The antibody Fv in this exercise covered a largely helical surface near the two ends of the chain of a HEPN domain-containing protein from Candidatus Melainabacteria bacterium GWF2_37_15.

Target sequence: MEDKEILINNWLLKSDESFEDAKINIDNNRLSNAQNRVYYAVFYAVSALAQKLGFITSKHNQLRAWFNREFVKTKQVDNRYSKIYTKLFDNRHKSDYTFSFKPTKQTIQEELKEAQEFIQVIKQLIINKGEQHE

Starting antibody: VH: QVQLVESGGVVVQPGGSLRLSCAASGFTISIDNMHWVRQAPGKGLEWVSLIMSVGGNTHYSDSVKGRFTISRDNSKNSLYLQMNSLRTEDTALYYCAKEMLKGFFSAVLDAWGQGTLVTVSS VL: QSVLTQPPSASGTPGQRVTISCSGSSAKFAYFPVNWYQHLPGTAPKLLIYSNNKRPSGVPDRFSGSKSGTSASLAISGLQSEDEADYYCAALESLVNLVFGGGTKLTVL

Structure prediction before any mutation:
Amino acid sequence: MEDKEILINNWLLKSDESFEDAKINIDNNRLSNAQNRVYYAVFYAVSALAQKLGFITSKHNQLRAWFNREFVKTKQVDNRYSKIYTKLFDNRHKSDYTFSFKPTKQTIQEELKEAQEFIQVIKQLIINKGEQHE
Amino acid sequence: QVQLVESGGVVVQPGGSLRLSCAASGFTISIDNMHWVRQAPGKGLEWVSLIMSVGGNTHYSDSVKGRFTISRDNSKNSLYLQMNSLRTEDTALYYCAKEMLKGFFSAVLDAWGQGTLVTVSS
Amino acid sequence: QSVLTQPPSASGTPGQRVTISCSGSSAKFAYFPVNWYQHLPGTAPKLLIYSNNKRPSGVPDRFSGSKSGTSASLAISGLQSEDEADYYCAALESLVNLVFGGGTKLTVL
Repeated sequence: MEDKEILINNWLLKSDESFEDAKINIDNNRLSNAQNRVYYAVFYAVSALAQKLGFITSKHNQLRAWFNREFVKTKQVDNRYSKIYTKLFDNRHKSDYTFSFKPTKQTIQEELKEAQEFIQVIKQLIINKGEQHE
Repeated sequence: QVQLVESGGVVVQPGGSLRLSCAASGFTISIDNMHWVRQAPGKGLEWVSLIMSVGGNTHYSDSVKGRFTISRDNSKNSLYLQMNSLRTEDTALYYCAKEMLKGFFSAVLDAWGQGTLVTVSS
Repeated sequence: QSVLTQPPSASGTPGQRVTISCSGSSAKFAYFPVNWYQHLPGTAPKLLIYSNNKRPSGVPDRFSGSKSGTSASLAISGLQSEDEADYYCAALESLVNLVFGGGTKLTVL
């Protein structure tokens, strides 16, 4: 198995772990933790796509800018998913940074469903790039 | 409560066509990846087809590729399997199934219908 | 030969621990999670284990799963007569192609 495939698979496993952690935190009413994990499920999925396509960054803003430039501006991905990614990114900041921001259980459940939808978009992009030598 | 109810299984002759339906309730079918899985008499489970939640991308096992078409009608919250050029080997109990809300490796089928029987015989 | 190989049958007496193996023929199965389904005659299949070793809500803890490399195992401890069923392992063989093992008929003696 190639080193690149191992790295991609590791990113995808981290995405799945984060998604499961979000579900557990929702069930335990730890809503700020759950929101953080929802964001990271998406972040790790995008990181897997970036790894597959040779884009390397440790910066959250650079990864999101890359995704928007390469897939959203080019109309490969509907702009709705750029809005989902940005919402999760911003809400993770608000949740981490403080203050009076307090997510509801309903809101986090909706975000988890949006994240699932986003992850399926990433899955389709990864599949399409893997099928280029038919 | 998640429920899946298949219908449309009948006796049909080889070479014939048939459309199976799966009515979903307790969830919105457009959000989840959906599958068809079949079980021939005396045999095990065999994956048939997948329709992905986003983009409507479809995938098929090699045994049905080119003959079967999976589709979804979001307004009726229903999944379909159009089966053409039917063969006796397609005789089976056909289940629709829903993927778990699970993330990337989400081919975990956490809800199944009771199945609808398709018999292909002269 | 099936891509996921299971023994065609297994048996045990009430109270015993029984294991059912699932072996992948490709090295790729080391990287894909394995799931287990119980299929009782006349009913829909039921998810028992997902992600190698996780139980969905409502599945008793006497059911457990494990995976090492390309091999997975379902263990049933405290075997009960109700456990008499067919058991299937399943995994992805690609990001989209789902594969089931051939199934194991468990008989409770």

Residues marked heavy or light are the antibody's, numbered sequentially along each chain; all others are the target's. The heavy CDR3 loop lay across nonpolar Leu12, Leu13, Phe19 and Ile119, beside charged Asp16 and Lys123. All structures and effects on binding were computed, not measured, and reflect how a structure prediction model judged the interface. Each mutant was compared with the parent sequence, the best design up to that point.

The first mutant, with serine in place of heavy Lys102 and tryptophan in place of heavy Phe104, was inferior by the score. Serine gave up the salt bridge to Asp16. Tryptophan kept the packing on Leu12, Ile119, Lys123 and Ile126 but lost a backbone hydrogen bond to Asp16, perhaps because its bulk displaced the loop.

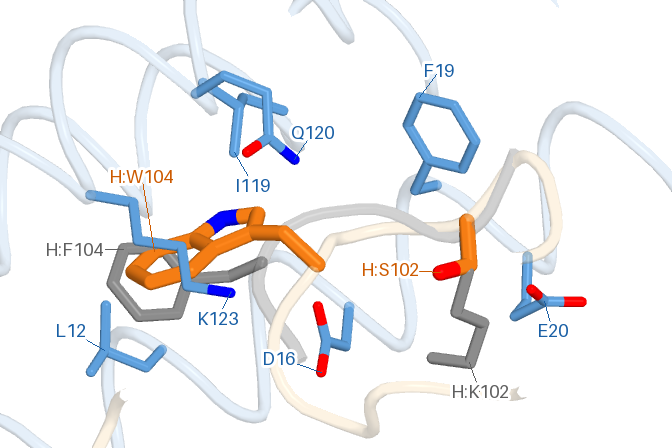
Heavy Ser102 and Trp104 near Leu12, Asp16 and Lys123, with old side chains gray, new ones orange and target residues blue. The close-ups each come from a single predicted structure, whose polar contacts are dashed; the text counts only contacts that most of the models share.

Glutamine in place of heavy Met52, with glycine in place of heavy Ser106, gave a far poorer predicted binder, with no reliable binding pose. The methionine had rested on Lys123, Gln124 and Ile127, while the serine only grazed the target. Added polarity or a floppier loop could have been responsible.

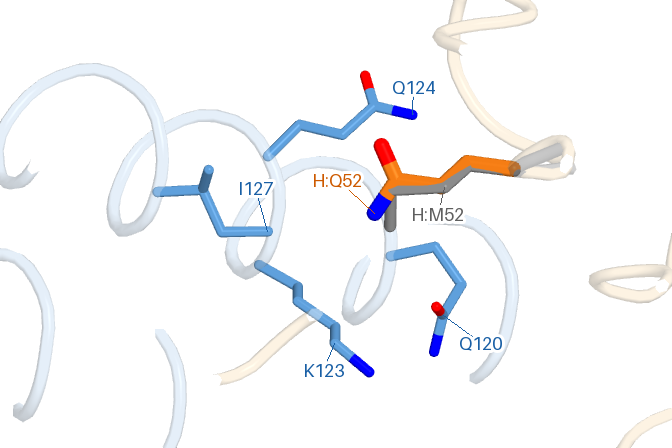
Heavy Gln52, overlaid on the parent's pose, near Lys123, Gln124 and Ile127.

Valine in place of both heavy Lys102 and heavy Phe104 left the score about level. The Asp16 salt bridge disappeared, but heavy Val104 still touched Leu12 and Lys123 and kept its backbone hydrogen bonds to Asp16 and Lys123. Neither the charge nor the ring seemed indispensable.

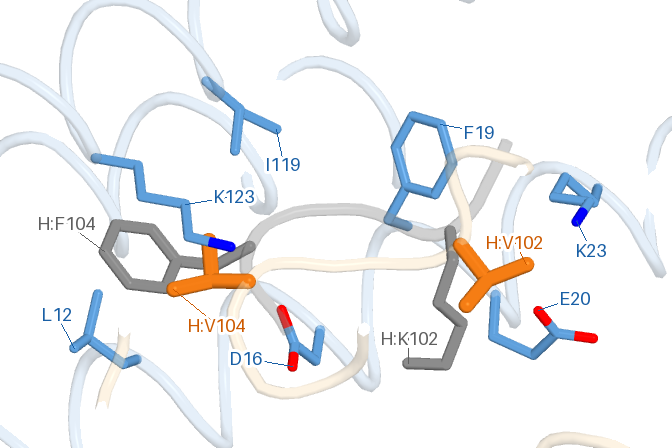
Heavy Val102 and Val104 near Leu12, Asp16, Phe19 and Lys123.

With tryptophan in place of heavy Phe105 and arginine in place of light Tyr50, the modelled interface deteriorated. Arginine turned a hydrogen bond to Glu20 into a salt bridge. Tryptophan, however, left Leu13 for Ile119, Lys123 and Ile126, and heavy Leu101 lost Phe19 and Lys23, suggesting an unhelpful rearrangement of the loop.

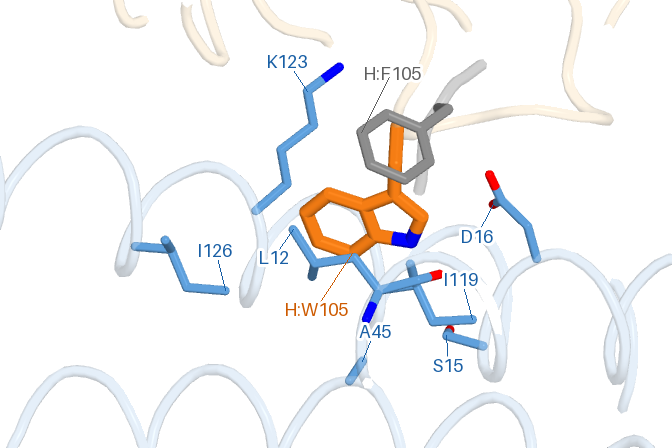
Heavy Trp105 near Leu12, Asp16, Ile119 and Ile126.

Leucine in place of heavy Phe105, with phenylalanine in place of light Tyr31, had a positive predicted effect. Leucine preserved the contacts with Leu12, Leu13 and Asp16, and the light-chain ring moved from Met1 to Asn9. Heavy Phe104 gained Ser15 and Ala45, possibly settling deeper beside a smaller neighbour, and heavy Lys102 paired with Glu20. Both mutations entered the parent sequence.

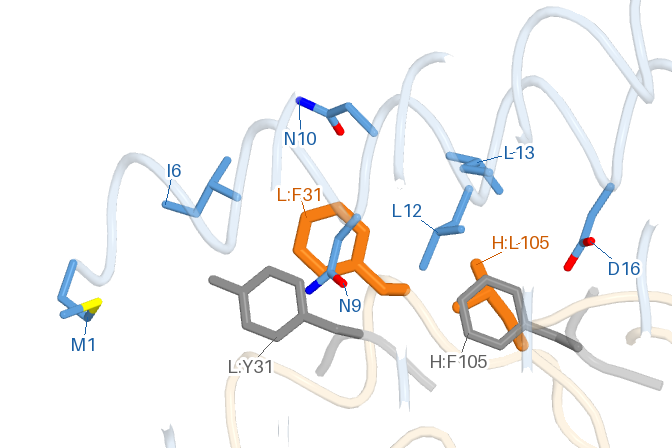
Heavy Leu105 and light Phe31 near Met1, Asn9, Leu12 and Leu13.

A mutant carrying leucine in place of heavy Asn57 and lysine in place of heavy Phe104 was far inferior by the score and could not be placed with confidence. The asparagine had hydrogen-bonded to Asn128, which a leucine side chain cannot do. The ring had sat among Leu12, Ala45, Ile119 and Ile122, probably a costly place to bury a charge.

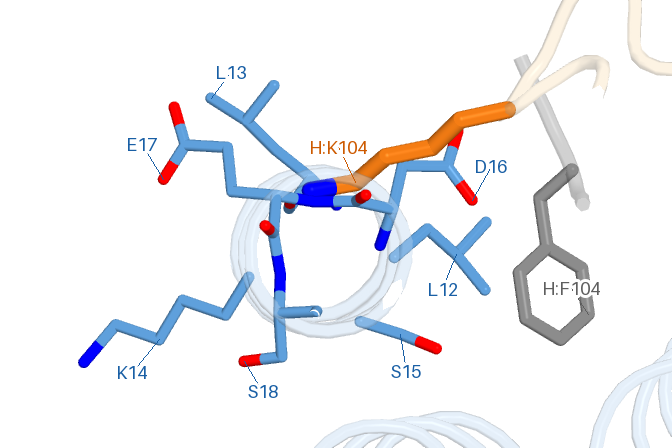
Heavy Lys104, overlaid on the parent's pose, near Leu12, Ser15 and Asp16.

Alanine in place of both heavy Val54 and light Leu95 was expected to hurt badly, and the pose became uncertain. The valine had covered Val121, and the leucine Leu12, Ile126 and Ile127. Trimming both presumably removed too much hydrophobic contact.

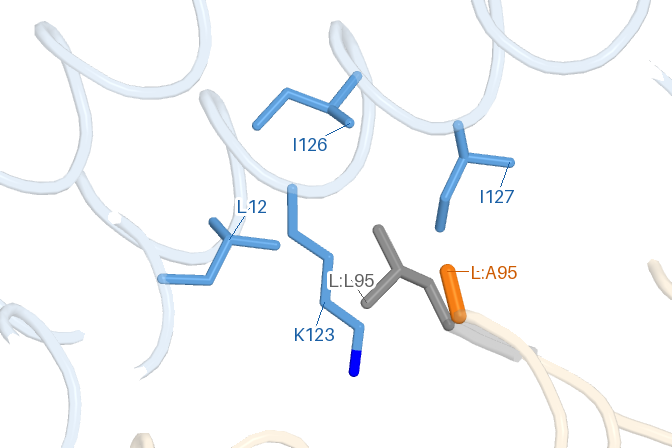
Light Ala95, overlaid on the parent's pose, near Leu12, Ile126 and Ile127.

Asparagine in place of heavy Lys102, with valine in place of heavy Phe104, made little predicted difference, so the parent sequence stayed. A backbone hydrogen bond to Gln116 replaced the Glu20 salt bridge. Valine reached less of the pocket but held Leu12, Ile119 and Lys123, along with the backbone bonds.

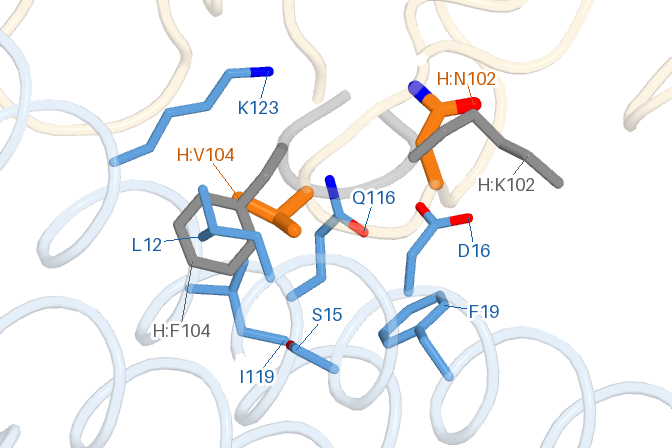
Heavy Asn102 and Val104 near Leu12, Gln116, Ile119 and Lys123.

The predicted effect of glutamate in place of heavy Leu105 and phenylalanine in place of heavy Ser106 was strongly negative, and no dependable pose emerged. Glutamate would bring a charge against Leu12 and Leu13, next to the like-charged Asp16. The serine had only brushed Lys123, and a ring there may not have fitted.

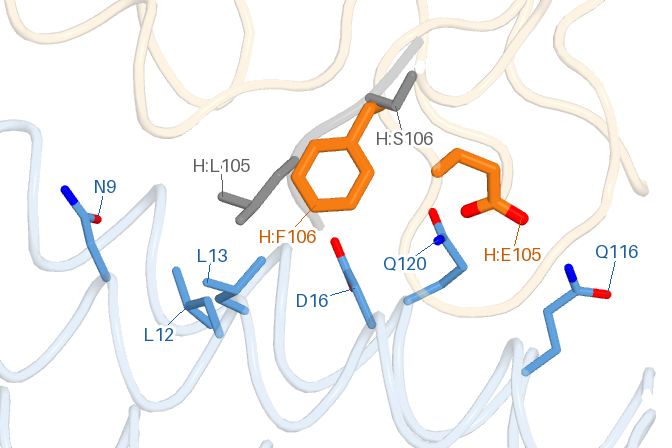
Heavy Glu105 and Phe106, overlaid on the parent's pose, near Leu12, Leu13, Asp16 and Gln120.

Arginine in place of heavy Ser53, with isoleucine in place of light Leu95, made a much poorer predicted binder that lacked a trustworthy pose. Arginine may have been too large for a position skimming Gln120, or isoleucine's earlier branch may have spoiled the fit against Leu12, Ile126 and Ile127.

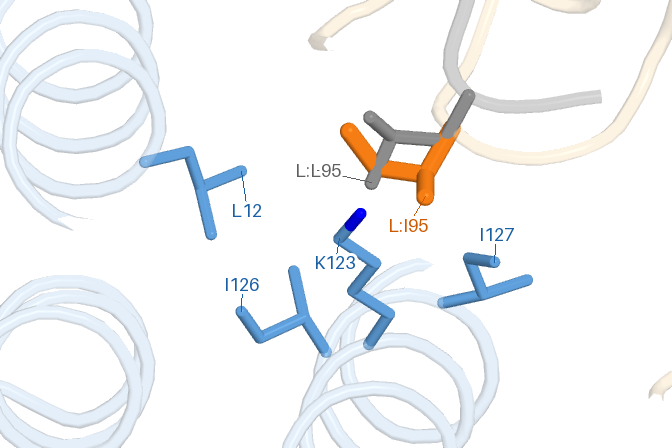
Light Ile95 near Leu12, Lys123, Ile126 and Ile127.

Tyrosine in place of heavy Leu105 and asparagine in place of light Phe31 were together expected to hurt. Tyrosine gained a hydrogen bond to Asn9 but stopped packing on Asp16. Asparagine lost the ring's contact with Asn9 and hardly reached Leu13, so the new bond apparently did not repay the lost packing.

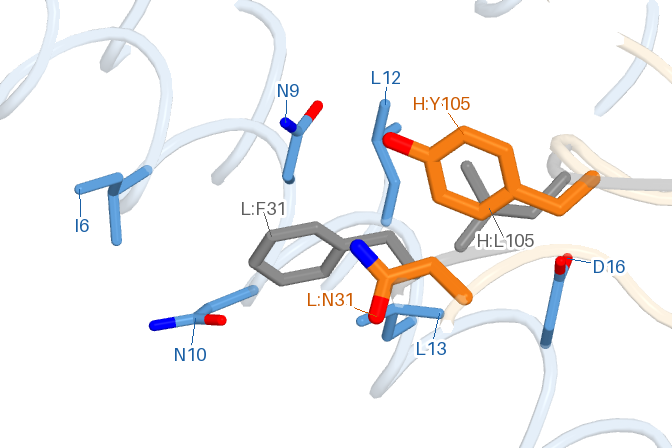
Heavy Tyr105 and light Asn31 near Asn9, Leu13 and Asp16.

With valine in place of heavy Lys102 and alanine in place of light Pro33, the modelled interface improved, and both were carried forward. Valine abandoned the Glu20 salt bridge for faint contacts, and light position 33 made no steady contact before or after. Light Phe31 gained Met1 and Ile6, perhaps because removing the proline relaxed its loop. The mutated residues' own contacts did not explain the gain.

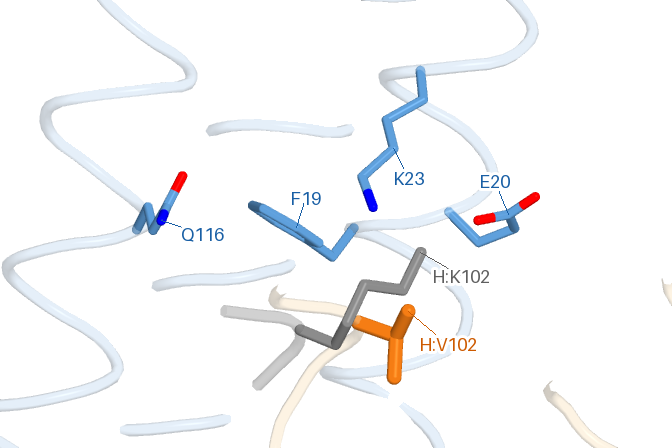
Heavy Val102 near Phe19, Glu20, Lys23 and Gln116.

Phenylalanine in place of heavy Leu105 and tyrosine in place of light Phe31, the original residues, proved inferior by the score. The heavy-chain ring added Asn9, but tyrosine lost Met1 and Ile6, and light Leu95 lost Leu12 and Ile126. This supported the earlier pair of mutations without separating their effects.

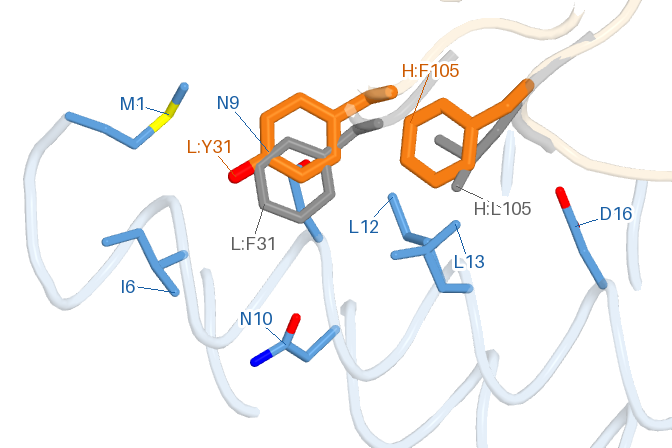
Heavy Phe105 and light Tyr31 near Met1, Ile6, Asn9 and Leu13.

Serine in place of heavy Ile31, with phenylalanine in place of heavy Leu101, produced a better predicted binder and the next parent sequence. The isoleucine had made no steady contact, and serine only grazed Gln116. Phenylalanine gave up a backbone hydrogen bond to Lys23 but kept Gln116 and Gln120 and added Phe19 and Ile119. That wider nonpolar contact was a plausible, though unisolated, cause.

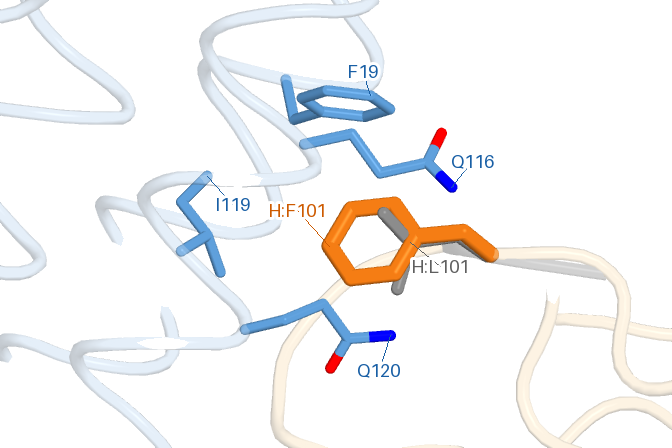
Heavy Phe101 near Phe19, Gln116, Ile119 and Gln120.

For tyrosine in place of heavy Phe101 and histidine in place of heavy Phe104, the predicted effect was negative. Tyrosine lost Ile119, while histidine hydrogen-bonded to Ser15 but let go of Ala45 and Ile122. More polar rings seemed less suited to these hydrophobic sites.

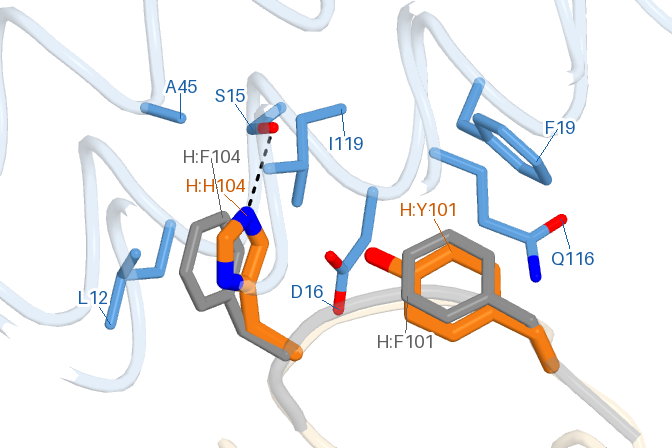
Heavy Tyr101 and His104 near Ser15, Phe19, Ala45 and Ile119.

Aspartate in place of heavy Ser31, with tyrosine in place of heavy Leu105, made the modelled interface deteriorate. Aspartate formed a salt bridge with Lys113, and tyrosine bonded to Asn9 again. Tyrosine no longer packed on Asp16, however, and light Phe31 lost Ile6, so shape may have mattered more than added polar bonds.

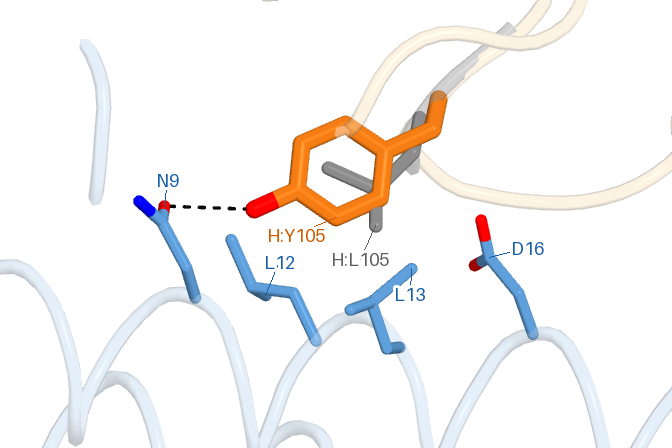
Heavy Tyr105 near Asn9, Leu12, Leu13 and Asp16.

Arginine in place of light Lys28 and asparagine in place of light Ser94 scored about the same as the parent sequence and were not kept. Arginine retained Met1 and added a salt bridge to Glu5, probably too exposed to contribute much. Light position 94 made no steady contact with either residue.

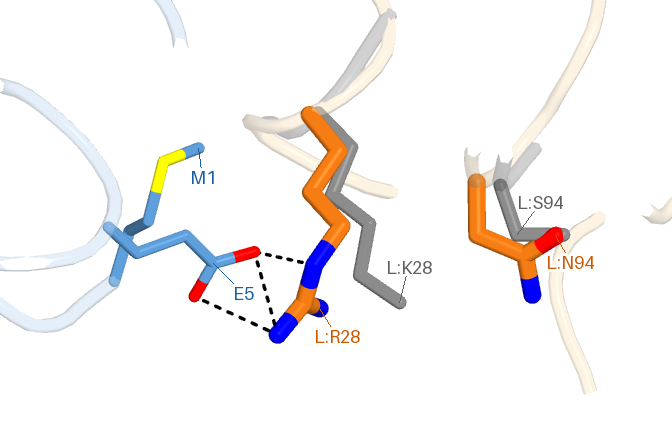
Light Arg28 and Asn94, with Met1 and Glu5.

The best design carried heavy Ser31, Phe101, Val102 and Leu105 with light Phe31 and Ala33. It was far superior to the start by the score, with a confidently predicted interface.

Final antibody: VH: QVQLVESGGVVVQPGGSLRLSCAASGFTISSDNMHWVRQAPGKGLEWVSLIMSVGGNTHYSDSVKGRFTISRDNSKNSLYLQMNSLRTEDTALYYCAKEMFVGFLSAVLDAWGQGTLVTVSS VL: QSVLTQPPSASGTPGQRVTISCSGSSAKFAFFAVNWYQHLPGTAPKLLIYSNNKRPSGVPDRFSGSKSGTSASLAISGLQSEDEADYYCAALESLVNLVFGGGTKLTVL

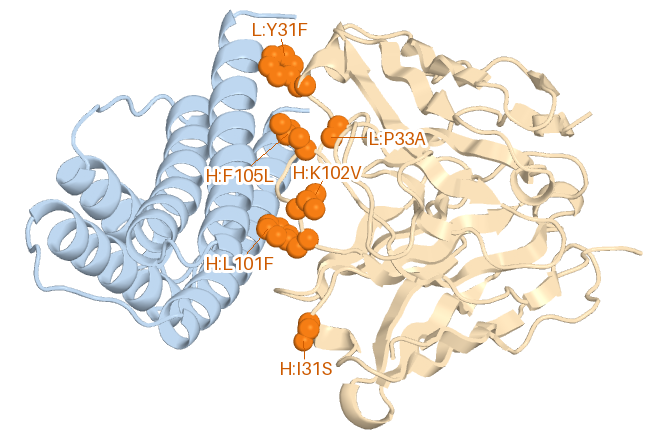
The final complex, with the target pale blue, the antibody pale orange and side chains that differ from the start as orange spheres.

Although mutations were only tested in pairs, the predictions favored well-fitted nonpolar side chains on this target. These were phenylalanine at heavy 101 against Phe19 and Ile119, phenylalanine at heavy 104 among Leu12, Ala45, Ile119 and Ile122, with valine tolerated, and leucine at heavy 105 over Leu12 and Leu13. The backbone of heavy 104 and 105 stayed hydrogen-bonded to Asp16. Around this core, the favored design had light Phe31 on Met1, Ile6 and Asn9, and retained light Leu95 on Ile126 and Ile127, heavy Met52 on Lys123, heavy Val54 beside Gln120, and heavy Asn33 bonded to Gln120.

The predictions argued against charges or tryptophan at heavy 104 and 105, more polar rings in the core, and trimming the flanking hydrophobic residues. Heavy 102 needed no charge, and salt bridges added at the rim brought no predicted gain in the mutants that carried them.